# Substitutions in a nanobody modeled against an NlpC family hydrolase

The target was a cell wall-associated NlpC family hydrolase from Fluviicoccus: MNFHRMTPRFAVLLLTVLTLFGCATTRASMPHAALLHVTGEEMLISAYGLMGTPYTPGGTSPSEGFDCSGFVRYVLLENGLSLPERSSDEMYRAGWQPVSREALKPGDLVFFQIGRQSRVNHVGIYVGDGQFIHAPARGGAVRVENLSLPYWQAAWSGARRVAAGG

The starting binder was a 122-residue nanobody, numbered sequentially along its chain: QVQLVESGGGSVQPGGSLRLSCVVSGYTSSVGYMGWFRQVPGKGLEWVSGINFGRRSNYYADSVKGRFTISQDNAKNTVYLQMNSLKPEDTAMYYCAARAKLSSGRYRDHYWGKGTQVTVSS

Backbone model:
Amino acid sequence: MNFHRMTPRFAVLLLTVLTLFGCATTRASMPHAALLHVTGEEMLISAYGLMGTPYTPGGTSPSEGFDCSGFVRYVLLENGLSLPERSSDEMYRAGWQPVSREALKPGDLVFFQIGRQSRVNHVGIYVGDGQFIHAPARGGAVRVENLSLPYWQAAWSGARRVAAGG
Amino acid sequence: QVQLVESGGGSVQPGGSLRLSCVVSGYTSSVGYMGWFRQVPGKGLEWVSGINFGRRSNYYADSVKGRFTISQDNAKNTVYLQMNSLKPEDTAMYYCAARAKLSSGRYRDHYWGKGTQVTVSS
């Protein structure tokens, strides 16, 4: 009842504890909070908005077209996720959280080894219901594919969570 | 301020039809993409259909292809989703989403409506 009769020492201690918890921890997590604020669903708007964009080797924009990693990179950059990685193999090794096939969520990156390659050479974005969207190959355009098709099952290398991972 | 307002939801029997509308207001730059997403309670968000205005192309999820038709009225800044041969599995909250053509790399340039309920039951 007489809260105003607390000693100044208790009041100072409370302020010190509040400032330490409130300022340091919140500020240190702001980069992770920005990643947490971008959901897989927000990335889907960007990805589906690019359906039909032609495949172009080395392409990184809607006007020139995309290769597989250029498409993924563009979608991530549009959603505020800056990437130094340029190739699908670099993205695979970038240190994002591994995700099992059974735990896939929309916005997760899916990676493949197509052909007799020793490294990851293809990447797409998981969109739910066993499907992913990608820039496939020359002569193709950004489109949705099924992970259940034997071609993609055989090439499967793994998945990474970029959005809402933290 | 950009706002998207969905309308046209309601209750219908299996095999019935509904037409959803999404009106964009308060927009100062061109819209590059508009699409429909749906969510069943306890499930994730599912993409249904979309229009790329720059490529003038319409796209559909496999689950709705042949039954749903997306269309637009540029004079009214409106996108429609005609839903025919409705099934109980189409029951969901339907959301309109938009992406600005001239805005890139900015999160806030993705806009969502508040949703309209579609219920398909006997």

The site centered on the target's helical stretch from Glu41 to Leu50, the loop after it and nearby Glu78. Initially, the nanobody's framework and CDR3 surrounded target Ile45, CDR1 lay against Tyr48 and Gly49, and CDR2 hydrogen-bonded to the backbone along the loop. All structures were computed, so every effect on binding is a prediction rather than a measurement.

Each trial altered the parent sequence, meaning the best nanobody so far.

## Tyrosine 33 to lysine, serine 104 to lysine

Tyr33 in CDR1 rested on the target's Tyr48 and Gly49, while Ser104 in CDR3 had no consistent partner. The pair was predicted to diminish binding sharply, and no reliable pose emerged. A flexible, charged lysine may be a poor replacement for a ring on this surface.

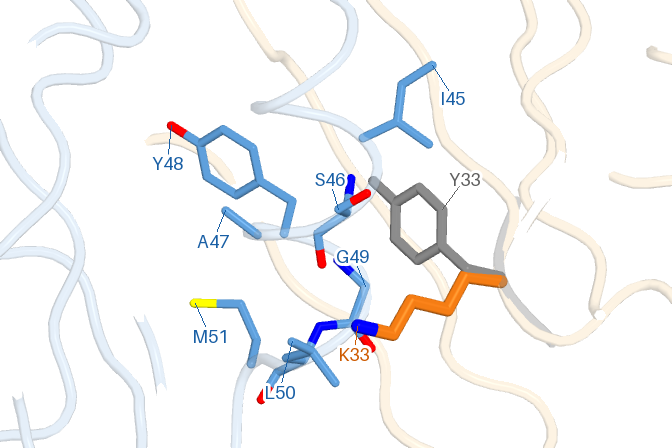
Tyrosine 33 to lysine, overlaid on the parent pose near target Tyr48 and Gly49, with the old side chain gray, the new one orange and target residues blue. Each close-up shows one of several predicted models, with close polar atoms joined by dashes; only those that persist from model to model count as bonds in the text.

## Asparagine 52 to tyrosine, arginine 55 to histidine, histidine 110 to asparagine

In CDR2, Asn52 and Arg55 hydrogen-bonded to the target backbone at Gly49 and Gly52, respectively. His110 in CDR3 bonded to the target's Glu42 and Ser46 and touched Ile45. Predicted binding was far weaker. The nanobody could not be placed confidently, perhaps because three polar anchors changed at once.

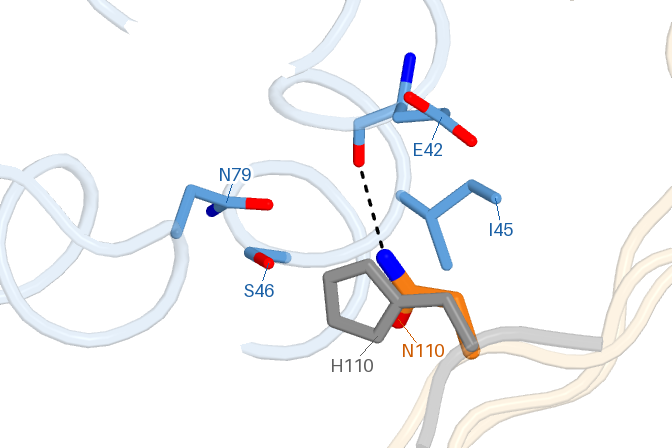
Histidine 110 to asparagine, near target Glu42, Ile45 and Ser46.

## Tyrosine 33 to phenylalanine, arginine 55 to leucine, arginine 99 to proline

Tyr33 covered target Tyr48 and Gly49, Arg55 bonded to target Gly52, and Arg99 in CDR3 formed a salt bridge with target Glu78. These substitutions were expected to hurt badly, leaving no dependable pose. All three removed polar groups, and proline may also have distorted CDR3.

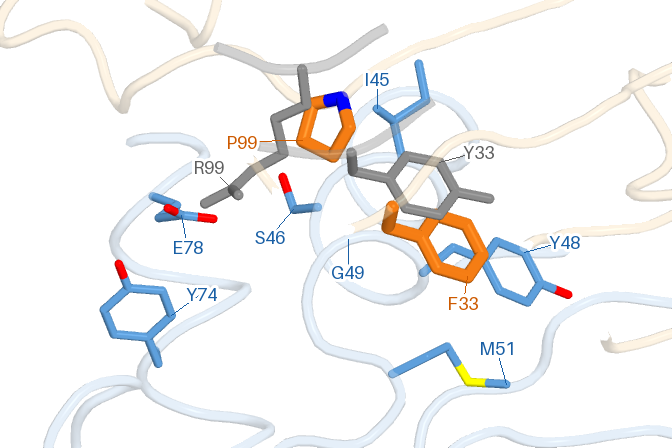
Arginine 99 to proline and tyrosine 33 to phenylalanine, near target Tyr48, Gly49 and Glu78.

## Asparagine 52 to glutamine, tyrosine 59 to asparagine, histidine 110 to threonine

Asn52 and His110 held their hydrogen bonds to the target helix, while Tyr59 in CDR2 lay against target Met51 and bonded to its backbone. Predicted binding fell steeply, and the pose was uncertain. The replacements were all polar, but their different lengths may have misplaced the bonding groups.

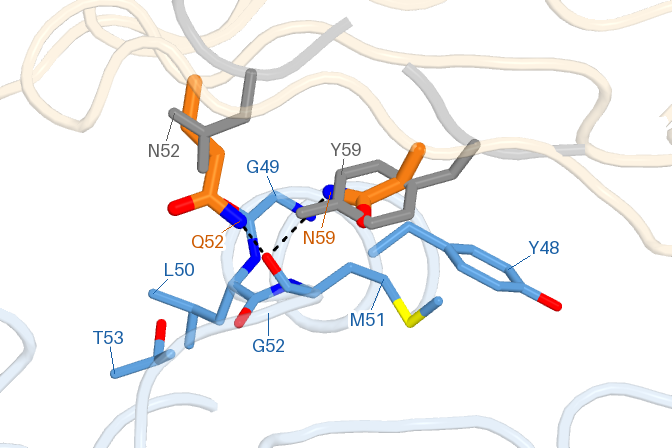
Asparagine 52 to glutamine and tyrosine 59 to asparagine, beside target Gly49 and Met51.

## Methionine 34 to threonine, leucine 102 to arginine

Neither Met34 in CDR1 nor Leu102 in CDR3 touched the target consistently. Together, the substitutions were predicted to boost binding, and both entered the parent sequence. Thr34 made no steady contact, Arg102 grazed target Glu78, and Arg55 gained a hydrogen bond to target Thr53. Positive charge near the glutamate may have contributed, although this trial could not separate the two changes.

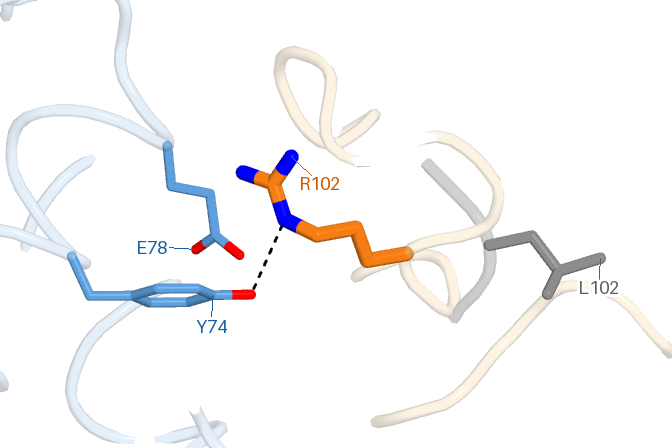
Leucine 102 to arginine, near target Tyr74 and Glu78.

## Arginine 102 to tyrosine

Arg102 had only its glancing contact with target Glu78. Predicted binding was weaker with tyrosine, which found no lasting partner, and framework Trp112 lost a hydrogen bond to target Glu42. Since both leucine and tyrosine are uncharged, a loose electrostatic attraction could explain the preference for arginine.

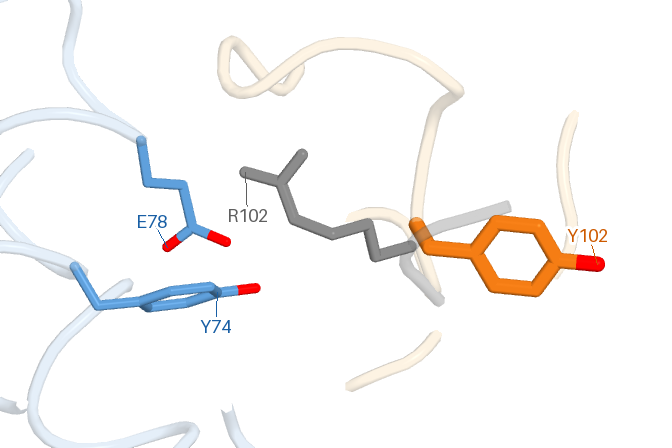
Arginine 102 to tyrosine, near target Tyr74 and Glu78.

## Arginine 99 to histidine

Arg99 lay against target Ile45 and Glu78, forming a salt bridge with the latter. Histidine was expected to hurt greatly. It touched target Ile45 and Ser46 but missed Glu78. The nanobody's Arg55 lost its bond to target Thr53, and His110 and Trp112 lost theirs to target Glu42, suggesting that a rigid ring unsettled the wider interface.

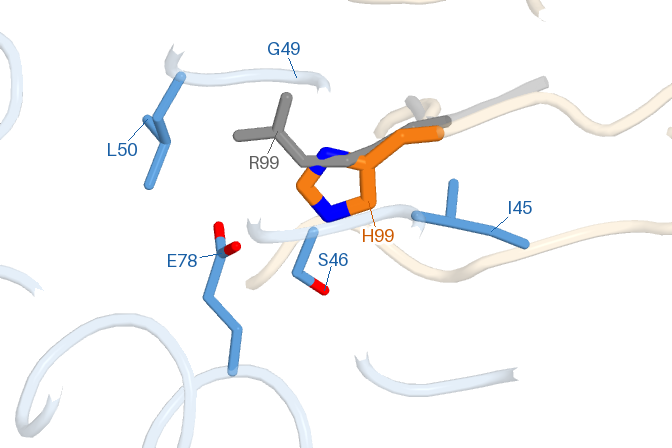
Arginine 99 to histidine, among target Ile45, Ser46 and Glu78.

## Tyrosine 33 to tryptophan, alanine 97 to leucine, arginine 108 to glutamine

Tyr33 now touched target Ile45, Tyr48 and Gly49. In CDR3, Ala97 met target Ile45 and Arg108 brushed target Glu78. The combination was predicted to diminish binding severely. The pose shifted, Trp33 missed Ile45, and Asn52 and Arg55 lost hydrogen bonds to the target. Leu97 and Gln108 kept their predecessors' contacts. Added bulk at 33 and 97 may have crowded the helix.

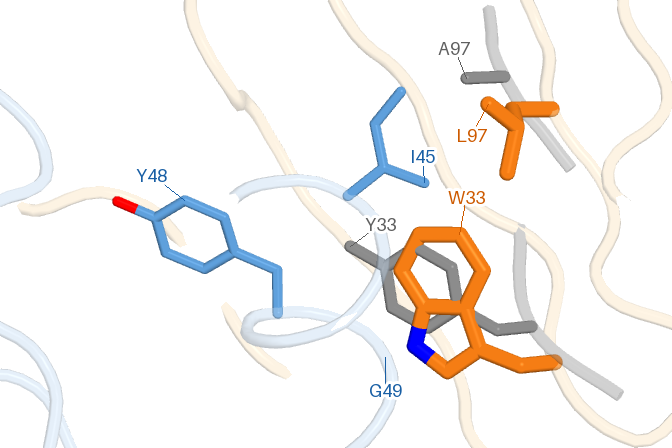
Tyrosine 33 to tryptophan and alanine 97 to leucine, against target Ile45, Tyr48 and Gly49.

## Tyrosine 33 to asparagine, arginine 99 to lysine, tyrosine 107 to arginine

Tyr33 covered the target helix, Arg99 paired with target Glu78, and Tyr107 in CDR3 rested on target Asn79. Predicted binding was much weaker, with no trustworthy pose. Losing two aromatic surfaces could have outweighed keeping the charge at 99.

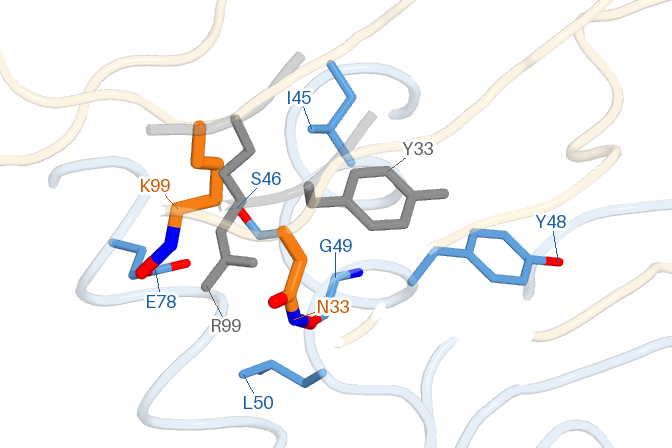
Arginine 99 to lysine and tyrosine 33 to asparagine, near target Ile45, Tyr48 and Glu78.

## Arginine 99 to tyrosine

Arg99 still spanned target Ile45 and Glu78. Tyrosine was expected to hurt by a wide margin. It touched target Ile45 and Ser46 and even hydrogen-bonded to Glu78, but the nanobody's His110 and Trp112 again lost their bonds to target Glu42. As with histidine, the ring seemed to fit poorly.

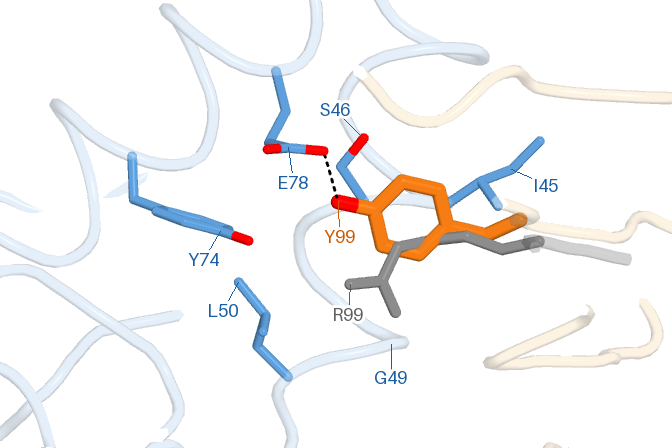
Arginine 99 to tyrosine, among target Ile45, Ser46 and Glu78.

## Arginine 55 to glutamine, tyrosine 59 to asparagine, arginine 99 to lysine

Arg55 touched target Gly52 and bonded to Thr53, Tyr59 bonded to target Met51, and Arg99 held its salt bridge. The set was predicted to diminish binding. Lys99 preserved the bridge, but Gln55 and Asn59 kept only packing contacts, and His110 and Trp112 lost their bonds to target Glu42. A new bond from Asn52 to the target's Met51 backbone apparently did not compensate.

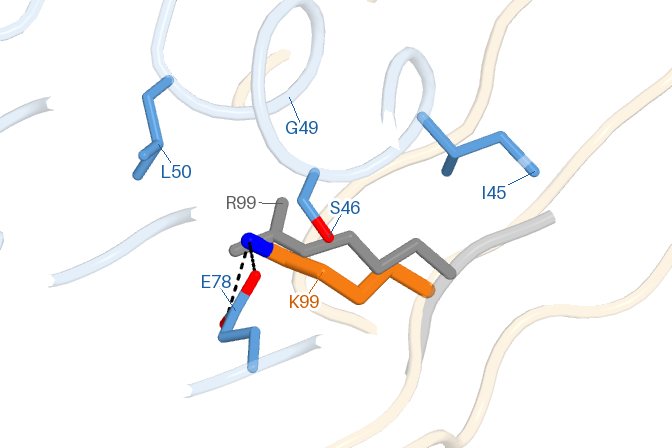
Arginine 99 to lysine, near target Ile45 and Glu78.

## Glycine 32 to threonine, glycine 54 to glutamate, arginine 106 to proline

Gly32 in CDR1, Gly54 in CDR2 and Arg106 in CDR3 all lacked steady contacts in this parent. Predicted binding was stronger, and all three substitutions were carried forward. Only Pro106 touched the target, at Leu77. Elsewhere, Arg55 switched its bond from target Thr53 to the Gly52 backbone, and Trp112 lost contacts with the target helix. Replacing two glycines and adding a proline may have stiffened the loops favorably, though no single change could be credited.

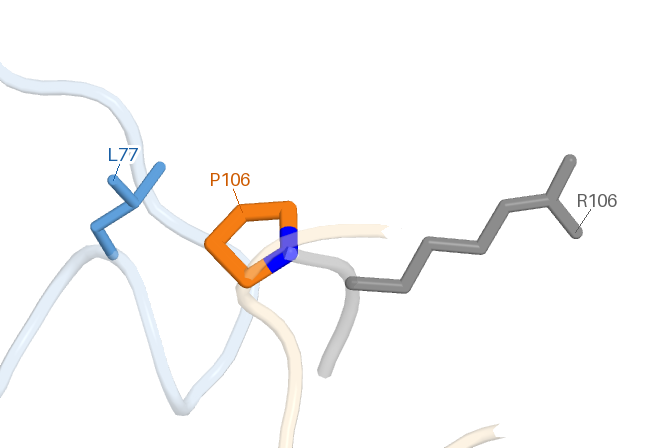
Arginine 106 to proline, beside target Leu77.

## Arginine 99 to leucine

Arg99 now lay on target Ile45 and Leu50, still bridging to Glu78. Leucine was expected to help, and it joined the parent sequence. It touched only Ile45, while the nanobody's Asn52, Arg55 and Pro106 gained hydrogen bonds to the target's Met51 backbone, Pro62 backbone and Tyr74, respectively.

The salt bridge at 99 was therefore dispensable in this background. Leucine probably offered Ile45 a nonpolar partner without the awkward shape of a ring, and in this model the nanobody's Arg108 paired with target Glu78.

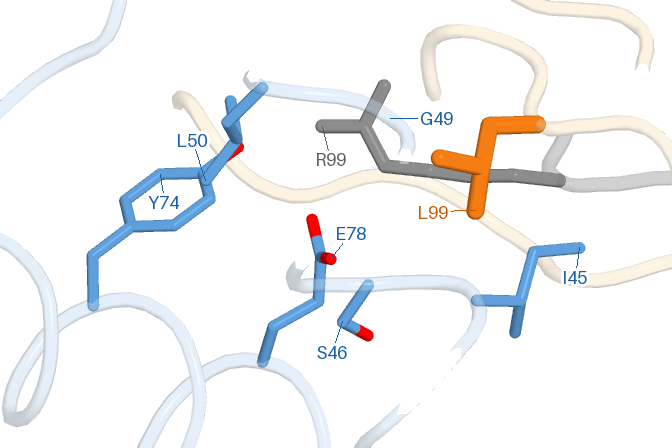
Arginine 99 to leucine, near target Ile45, Leu50 and Glu78.

## Tyrosine 33 to leucine

Tyr33 rested on target Tyr48 and Gly49. Predicted binding dropped sharply with leucine, which touched target Ile45 and Gly49 but left Tyr48. Framework Phe37 also lost that tyrosine, and Asn52 lost its bond to target Met51. Hydrophobicity alone seemed insufficient, probably because a flat ring fits better over the surface exposed by glycine.

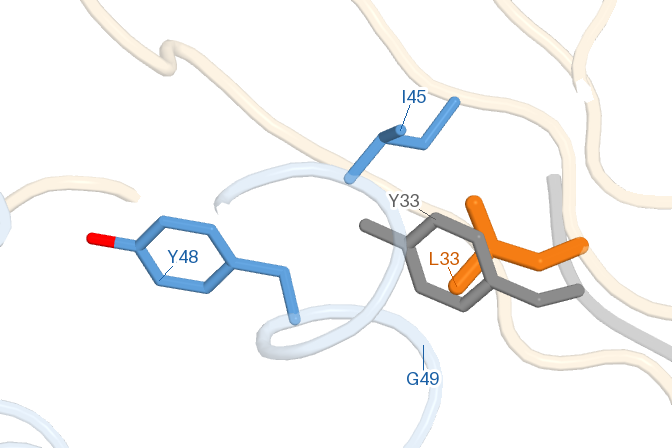
Tyrosine 33 to leucine, against target Ile45, Tyr48 and Gly49.

## Leucine 99 to methionine

Leu99 contacted target Ile45. With methionine, predicted binding was essentially unchanged, and the parent kept leucine. Met99 reached target Ile45 and Ser46, although His110 lost its bonds to target Glu42 and Ser46. Another nonpolar, ring-free side chain apparently served about as well.

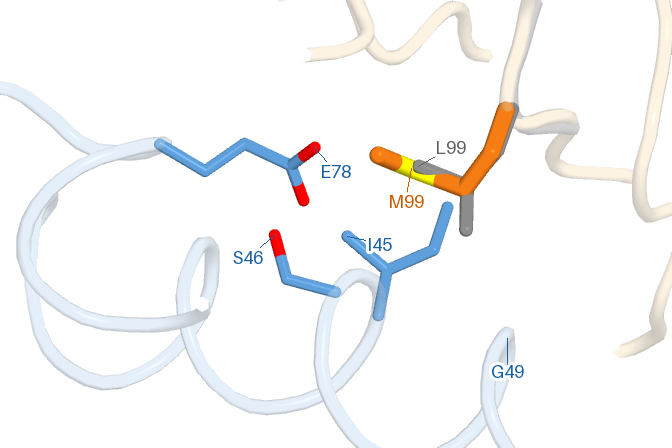
Leucine 99 to methionine, beside target Ile45 and Ser46.

## Tyrosine 33 to phenylalanine, tyrosine 59 to leucine

Tyr33 covered target Tyr48 and Gly49, and Tyr59 covered target Met51 and Gly52. The pair was expected to hurt. Phe33 kept both contacts and added target Ile45, whereas Leu59 retained only Met51. Asn52 and Arg55 lost their bonds to the target backbone. Either the missing hydroxyl at 33 or the smaller surface at 59 could have been responsible.

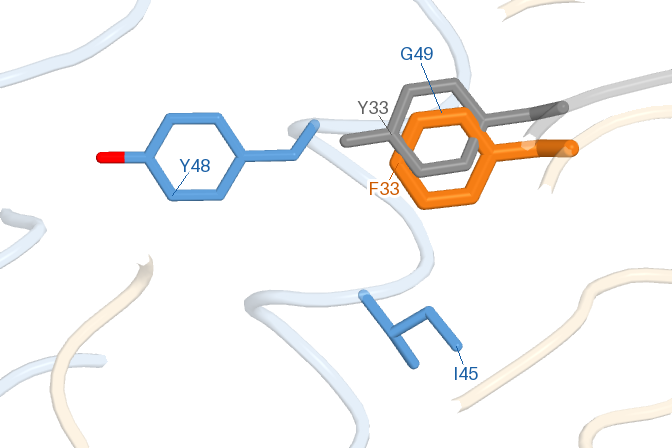
Tyrosine 33 to phenylalanine, against target Ile45, Tyr48 and Gly49.

## Tyrosine 59 to arginine, leucine 99 to phenylalanine

Tyr59 lay along target Met51 and Gly52, and Leu99 against target Ile45. These substitutions were predicted to diminish binding greatly. Arg59 kept only Met51, while Phe99 touched target Ile45 and Gly49. The pose moved, with Ala97 leaving Ile45 and His110 trading its bond to target Glu42 for one to Glu78. This fitted the earlier trouble with rings at 99, though Arg59 may have shared the blame.

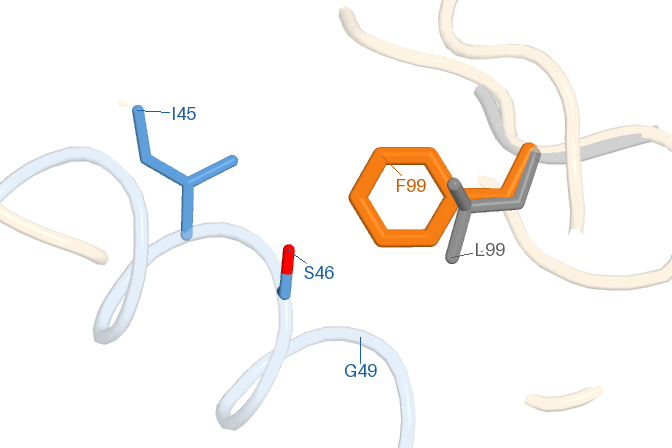
Leucine 99 to phenylalanine, with the old binder overlaid on the new pose near target Ile45, Ser46 and Gly49.

## Tyrosine 59 to tryptophan

Tyr59 again started against target Met51 and Gly52. Tryptophan left predicted binding about level and was not adopted. It preserved both contacts, although Phe37 lost target Tyr48 and Asn52 lost its bond to Met51. A broad aromatic face seemed to matter more here than the particular ring.

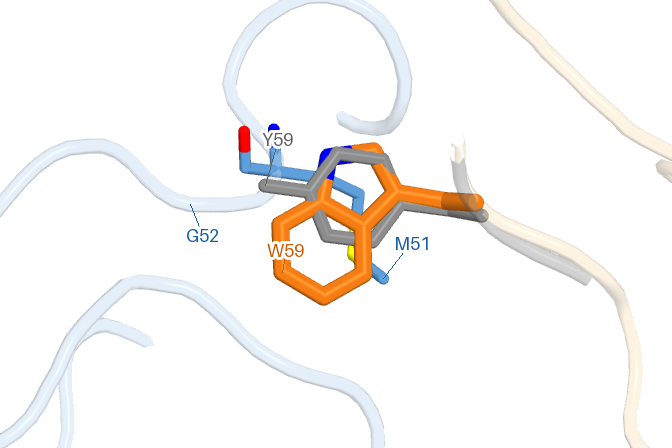
Tyrosine 59 to tryptophan, beside target Met51 and Gly52.

## The final design and what the target favored

The best design carried Thr32, Thr34, Glu54, Leu99, Arg102 and Pro106. Its modeled interface was confident, and its predicted binding was far stronger than at the start.

Its sequence was: QVQLVESGGGSVQPGGSLRLSCVVSGYTSSVTYTGWFRQVPGKGLEWVSGINFERRSNYYADSVKGRFTISQDNAKNTVYLQMNSLKPEDTAMYYCAALAKRSSGPYRDHYWGKGTQVTVSS

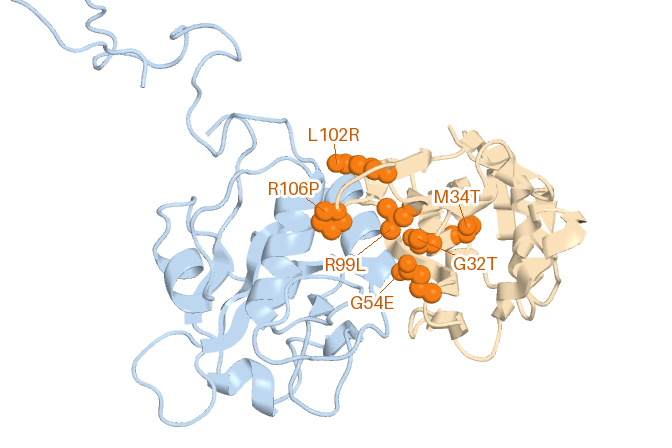
The whole final complex, with the target pale blue, the binder pale orange and side chains that differ from the start as orange spheres.

The predictions favored a snug, largely nonpolar surround for target Ile45, supplied by the nanobody's Phe37, Ala97, Leu99, His110 and Trp112. Position 99 suited leucine or methionine, whereas every variant with a ring there fared much worse. Target Tyr48 and Gly49 favored tyrosine at binder position 33, and target Met51 and Gly52 accepted tyrosine or tryptophan at 59.

Polar contacts bordered this core. The nanobody's Asn52 and Arg55 bonded to the target's loop backbone, and His110 to its Glu42 and Ser46, though none of these positions was tested alone. Around target Tyr74, Leu77 and Glu78, the models favored a CDR3 with Pro106, the ring of Tyr107 and positive charge from Arg108 and Arg102. They argued against rings at 99, replacing Tyr33, adding bulk at 33 and 97 together, and changing several hydrogen-bonding residues at once.